The target is a PIN domain-containing protein from the Terrabacteria group.

Target sequence: MRLAVDANVLIAELPRVRGRKLVKNPGLNLFIAAKAWEEAVYELPGKIDRIIRQSGMSSADGKAFLEACLALVLERVEIVEQSSYLNWREQALLRIPRDPGDWPTVALALSQDMAIWTNDQDFFGCGLPVWTTETLLAFLESNLLSDTP

Starting minibinder: MFEEVYDRIEEILKDLEDHLDYDIEDDEEKVEEFYEVVDALFEIAELRGVDSEDDANELISTLEEKAEDYLDSDDLEEFVEELAEEFEKILDR

Computed backbone of the complex, before any changes:
């Protein structure tokens, strides 16, 4: 299954065990628009810092955790250069009028005929298949049960 | 091995879910923050090199004990603080 990953869902799920399990799943082929990845790299350190302060763990642990999250993305997610989806910008903007800042994810998905992994309702009705984290987990659990003798 | 430990962790957290929803039902962000902190404690334990079955089982037993304390106290902040303290003791061995 080929999925264009929304920056916000990656930021939300990457620190979670469930999100890391999804990113590592070999049944998922994950892609992120370079602009969306830039947003995720900008936001993740602050999110990790908050989690670490709430957990009482050290700042060295926070650095290791952030580095592990980034390394996992670089291993498992293809970062797609803007030149590959830029020609779809005008169409993408028409497809997501409530949140035009997310046009790079929509343009990527249009350019390669992919579904979108997002929890943001602003992607609903864009004319592409949308998977939420909940529906992805349910799909993979169903397939795991089917494959288990 | 650590993957199987996460399955047990998820079951413990699911058993708490109804209680968490009741206590903080109008604040889904706080429920998510709780799961994020617990997940981070276990991920940090793995990054620090916890790879023995005995240490992993001790972390799970600690989570189970603190979950039972939470059900009696309804104090989520105390649960998180105490869980983190006990994890640090195990990790510093």
């Amino acid at each position: 299954m080929r999925l264009a990953v929304d920056a916000n869902v990656l930021i939300a799920e990457l620190p979670r065990v469930r999100g890391r399990k999804l990113v590592k799943n070999p049944g998922l082929n994950l892609f992120i628009a370079a602009k969306a990845w830039e947003e995720a790299v900008y936001e993740l350190p602050g999110k990790i810092d908050r989690i670490i302060r709430q957990s009482g763990m050290s700042s060295a642990d926070g650095k290791a955790f952030l580095e592990a999250c980034l390394a996992l993305v670089l291993e498992r997610v293809e970062i797609v250069e803007q030149s590959s989806y830029l020609n779809w910008r005008e169409q993408a903007l028409l497809r997501i009028p409530r949140d035009p800042g997310d046009w790079p994810t929509v343009a990527l998905a249009l350019s390669q005929d992919m579904a979108i992994w997002t929890n943001d309702q602003d992607f609903f009705g864009c004319g592409l298949p949308v998977w939420t984290t909940e529906t992805l987990l349910a799909f993979l659990e169903s397939n795991l049960l089917s494959d288990t003798p | 091995m650590f993957e199987e430990v996460y399955d047990r962790i998820e079951e413990i957290l699911k058993d708490l879910e109804d209680h968490l929803d009741y206590d903080i039902e109008d604040d889904e962000e706080k429920v998510e923050e709780f799961y994020e902190v617990v997940d981070a404690l276990f991920e940090i334990a793995e990054l620090r090199g916890v790879d023995s079955e005995d240490d992993a089982n001790e972390l799970i037993s600690t989570l189970e004990e603190k979950a039972e304390d939470y059900l009696d106290s309804d104090d989520l902040e105390e649960f998180v603080e105490e869980l983190a303290e006990e994890f640090e003791k195990i990790l510093d061995r």

All structures here are computed, and the effects on binding are estimates that no experiment has tested.

## Trial 1: Position 39

The first substitution is D39→E, in the binder's second helix. D39 lies against target R16 and V17, forming a salt bridge with the arginine and a hydrogen bond to the valine's backbone.

The variant scores above the starting design and becomes the reference, the best design so far, on which later trials build. E39 makes the same contacts, so they don't explain the gain. Its extra methylene may let the carboxylate reach them with less strain.

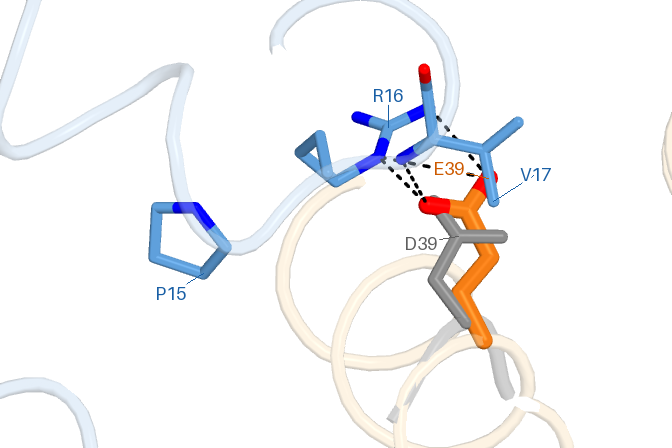
D39→E beside target P15, R16 and V17, with the old side chain in gray, the new one in orange and target residues in blue. Throughout, dashed lines are the polar contacts of just the one model drawn; the text counts only contacts that most of the models share.

## Trial 2: Positions 43 and 84

In E43→F + A84→S, the helix 2 glutamate rests on target R20 and F65 and pairs with R20's charge. A84, in helix 4, only grazes target S55 and M57.

By the model, this design is more likely to bind, and both substitutions enter the reference. F43 gives up the salt bridge but lies across R20, F65 and A68, while S84 hydrogen-bonds to the backbone of S55. The ring plausibly suits this largely nonpolar patch, though either substitution could be responsible.

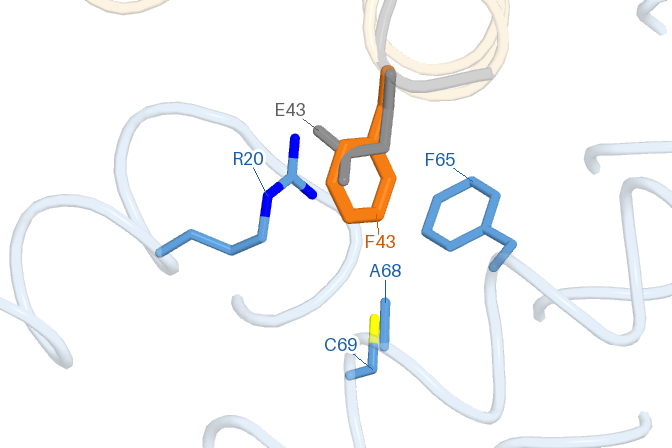
E43→F with target R20, F65, A68 and C69.

## Trial 3: Position 35

Y35→H replaces a helix 2 tyrosine that leans on target R16.

It scores below the reference. H35 still touches R16 and adds a hydrogen bond to it, but other contacts disappear, including the salt bridge from binder E10 to target K21. Tyrosine's larger ring may be the better surface for an arginine to lie against.

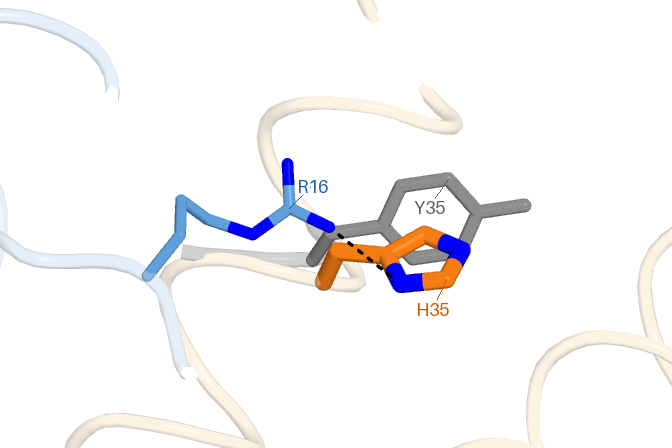
Y35→H next to target R16.

## Trial 4: Position 37

V37→E puts an acid in place of a helix 2 valine nestled against target Q54 and S55.

The model finds the variant less likely to bind. E37 stays against Q54 and makes a backbone hydrogen bond with S55, while binder E33 loses its hydrogen bond to Q54. The new charge finds no positive partner, so shielding it from water may cost more than it returns.

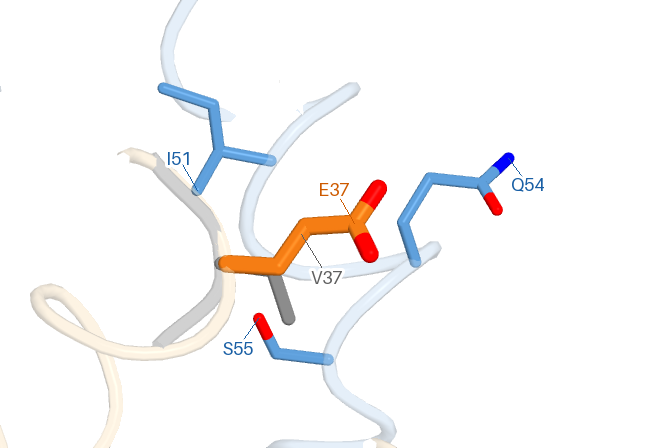
V37→E among target I51, Q54 and S55.

## Trial 5: Positions 35 and 88

Y35→H + E88→N changes the tyrosine on target R16 together with a helix 4 glutamate that touches target M57.

The pair scores below the reference. H35 again hydrogen-bonds to R16, and N88 remains against M57. Since the histidine was a setback by itself, this says little about asparagine at 88.

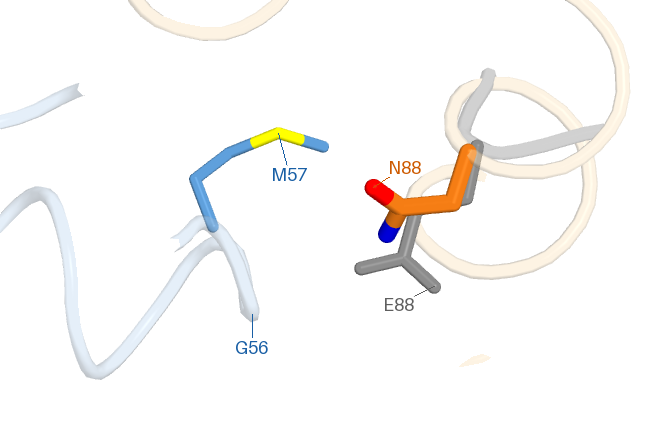
E88→N near target G56 and M57.

## Trial 6: Positions 43 and 74

With F43→E + D74→N, the ring covering target R20, F65 and A68 reverts to glutamate. D74 sits in a binder loop with no lasting target contact.

Binding is less likely, by the model. E43 restores the R20 salt bridge but misses A68, and binder A40 loses touch with F65. N74 also makes no stable contact, so position 43 is the likelier cause, suggesting that nonpolar coverage is worth more here than the charge pair.

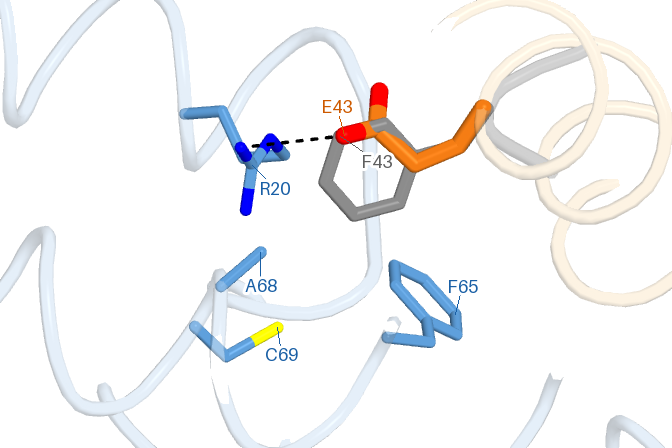
F43→E with target R20, F65, A68 and C69.

## Trial 7: Positions 6 and 43

Y6→V + F43→Y alters two aromatics: Y6 in helix 1, which rests on target V17, and F43, on target R20, F65 and A68.

This combination comes in below the reference. V6 no longer holds on to V17, while Y43 keeps the phenylalanine's partners. The lost V17 contact could explain the result, as could a hydroxyl added near a nonpolar patch.

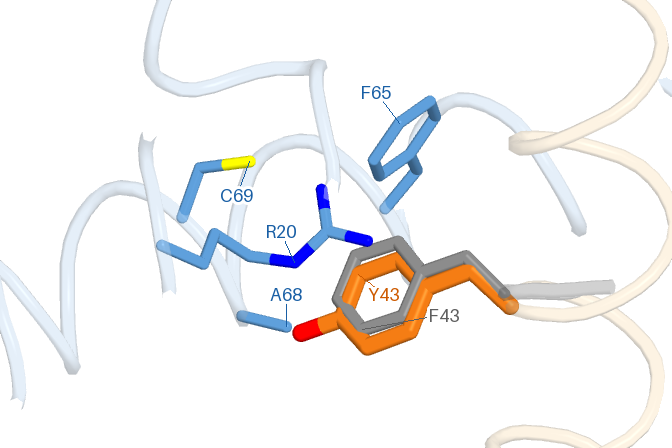
F43→Y against target R20, F65, A68 and C69.

## Trial 8: Position 41

L41→K swaps a helix 2 leucine that sits against target S55 and M57.

The design is far less likely to bind, by the model. K41 touches both residues and hydrogen-bonds to the S55 backbone, but binder L47 loses target F65 and binder E88 loses M57. A single hydrogen bond is probably poor compensation for tucking a charge beside methionine.

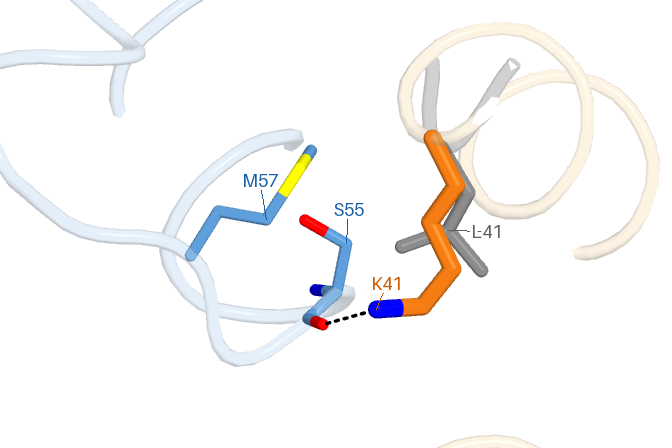
L41→K beside target S55 and M57.

## Trial 9: Position 36

E36→L removes a helix 2 glutamate that forms a salt bridge with target K47 and touches I51.

The variant scores below the reference. L36 keeps I51 and reaches target R16, but offers nothing to K47. That modest extra packing apparently fails to repay the lost salt bridge.

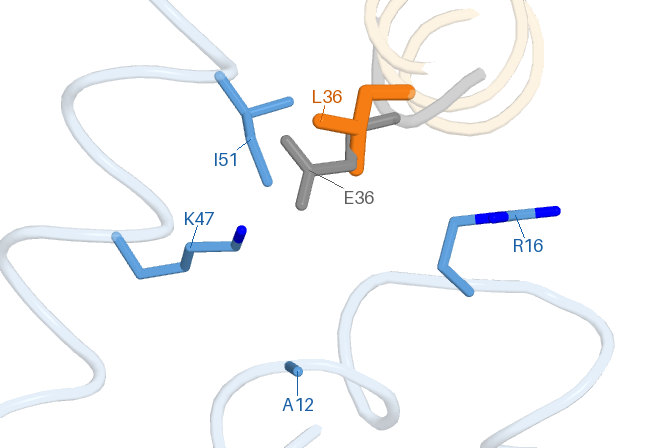
E36→L among target A12, R16, K47 and I51.

## Trial 10: Positions 39 and 88

E39→R + E88→I replaces the glutamate that engages target R16 and the V17 backbone, plus the one touching target M57.

The result falls far below the reference. R39 brings a positive charge close to R16 and loses V17, and binder D7 and E10 both lose their salt bridges to target K21. I88 still touches M57. Repulsion from R16 is the natural suspect, although the arginine is not tested alone.

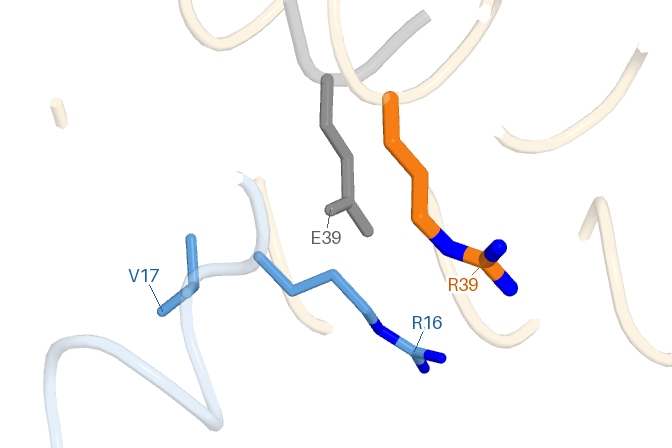
E39→R beside target R16 and V17.

## Trial 11: Positions 35 and 44

Y35→M + I44→L changes two helix 2 residues. Y35 lies on target R16, and I44 fits against target I52, M57 and D61.

The model rates this design much less likely to bind. M35 merely brushes R16, and L44 keeps M57 and D61 but loses I52. Both sites seem sensitive to shape, though their shares of the loss can't be separated.

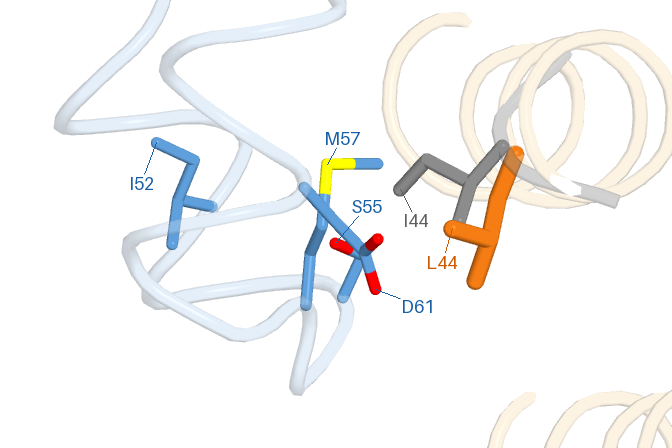
I44→L among target I52, S55, M57 and D61.

## Trial 12: Positions 32 and 36

E32→L + E36→Y takes two acids out of helix 2. E32 pairs with target R16, while E36 pairs with target K47 and touches I51.

The design scores above the reference and takes its place. L32 settles against target R50, I51 and Q54. Y36 spreads across A12, P15, R16, K47 and I51 and hydrogen-bonds to the A12 backbone. Binder E29 also gains a salt bridge to R50.

Broader packing likely outweighs the lost charge pairs. Tyrosine has a reach and a hydroxyl that leucine lacked at 36, but the credit belongs to the two substitutions together.

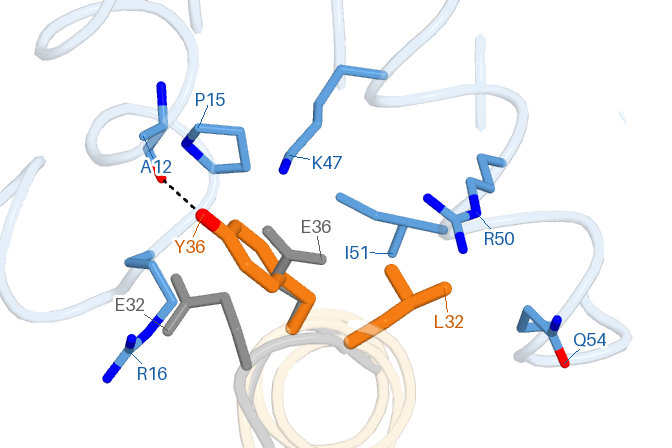
E32→L + E36→Y with target A12, P15, R16, K47, R50, I51 and Q54.

## Trial 13: Position 29

E29→L replaces the helix 2 glutamate that now forms a salt bridge with target R50 and a hydrogen bond with Q54.

By the model, binding becomes far less likely. L29 finds no lasting contact, and binder L32 slips away from target R50 and I51. The glutamate seems to anchor this end of the helix, holding the nearby leucine in place.

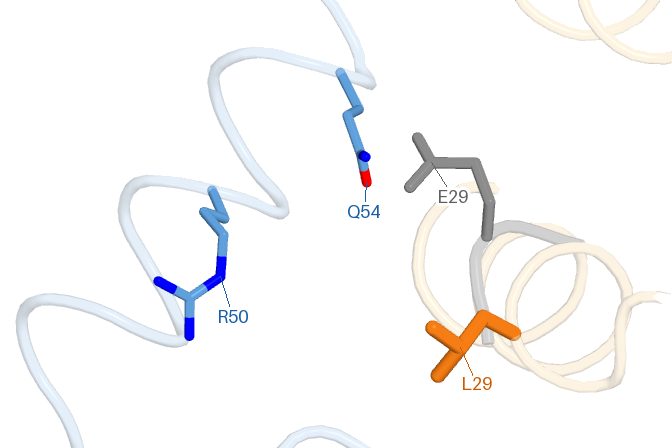
E29→L near target R50 and Q54.

## Trial 14: Positions 41 and 91

In L41→M + L91→I, the first leucine rests on target M57. The second, in helix 4, has no regular contact with the target.

The variant scores below the reference. M41 touches S55 as well as M57, and I91 grazes M57, but binder E39 loses its packing on target R16 and binder L47 loses F65. Either substitution might nudge helix 2, though the contacts give no clear explanation.

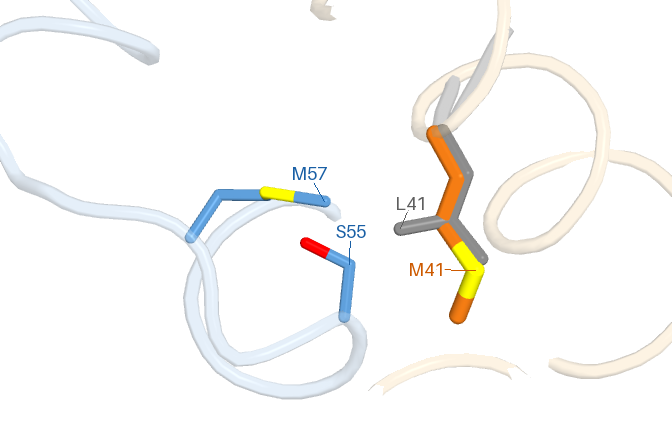
L41→M beside target S55 and M57.

## Trial 15: Positions 35 and 41

Y35→H + L41→M changes the tyrosine on target R16 and the leucine on target M57.

This design scores far below the reference. H35 hydrogen-bonds to R16, and M41 touches S55 and M57, but the salt bridges from binder E10 to target K21 and binder E29 to target R50 are gone. The histidine's earlier cost may be compounded by the methionine, which is never tried alone.

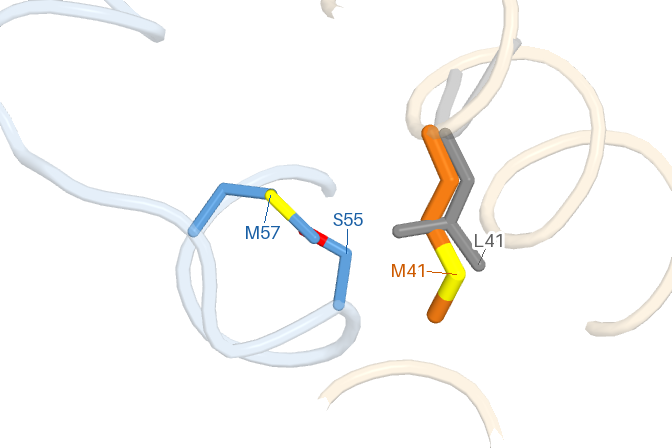
L41→M with target S55 and M57.

## Trial 16: Positions 6 and 43

Y6→D + F43→I removes the ring on target V17 and the ring on target R20, F65 and A68.

The model makes it far less likely to bind. D6 still touches V17, but sets a charge against a nonpolar side chain. I43 contacts V17, R20 and F65 and misses A68. Losing either broad aromatic surface could account for the drop.

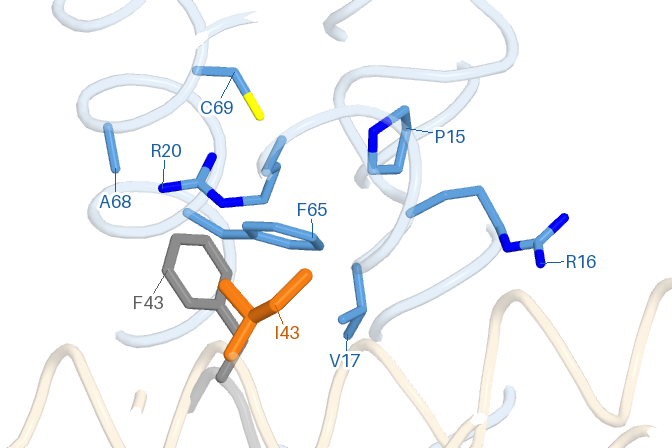
F43→I among target P15, R16, V17, R20, F65, A68 and C69.

## The overall best

The design from trial 12 is the best of the run, carrying E32→L + E36→Y + D39→E + E43→F + A84→S. It scores far above the start, and its interface is predicted with confidence.

Final sequence: MFEEVYDRIEEILKDLEDHLDYDIEDDEEKVLEFYYVVEALFFIAELRGVDSEDDANELISTLEEKAEDYLDSDDLEEFVEELSEEFEKILDR

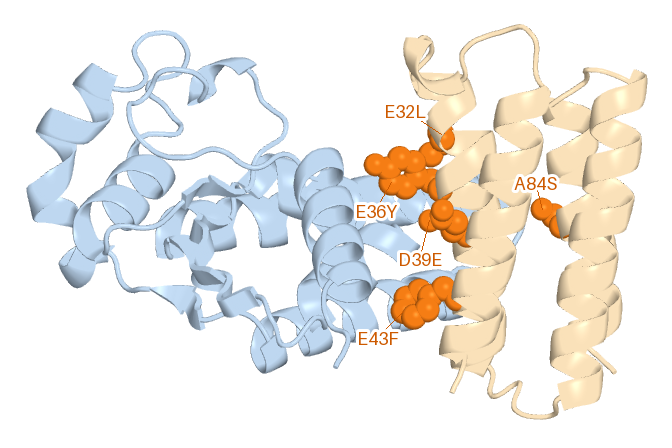
The final complex, with the target in pale blue, the binder in pale orange and side chains that differ from the start as orange spheres.

## What this target wants

The predictions favor a binder whose second helix carries most of the interface with large side chains and well-placed acids. Aromatics do best at binder 35 (tyrosine on target R16) and 43 (phenylalanine on R20, F65 and A68), while L32 and Y36 work as a pair around target I51. Branched nonpolar residues suit 37, 41 and 44, along the target surface from I52 to M57.

Glutamate is favored at binder 29, facing target R50 and Q54, and at 39, facing R16 and the V17 backbone. Support comes from binder Y6 on V17, D7 and E10 on K21, L47 on F65, R48 on D61 and S84 on the S55 backbone, though none is tested in isolation.

The predictions argue against acid at 37, lysine at 41, histidine at 35, leucine at 29 or by itself at 36, and probably a positive charge facing R16. An added hydrogen bond is not enough, as several designs gain one and still score lower.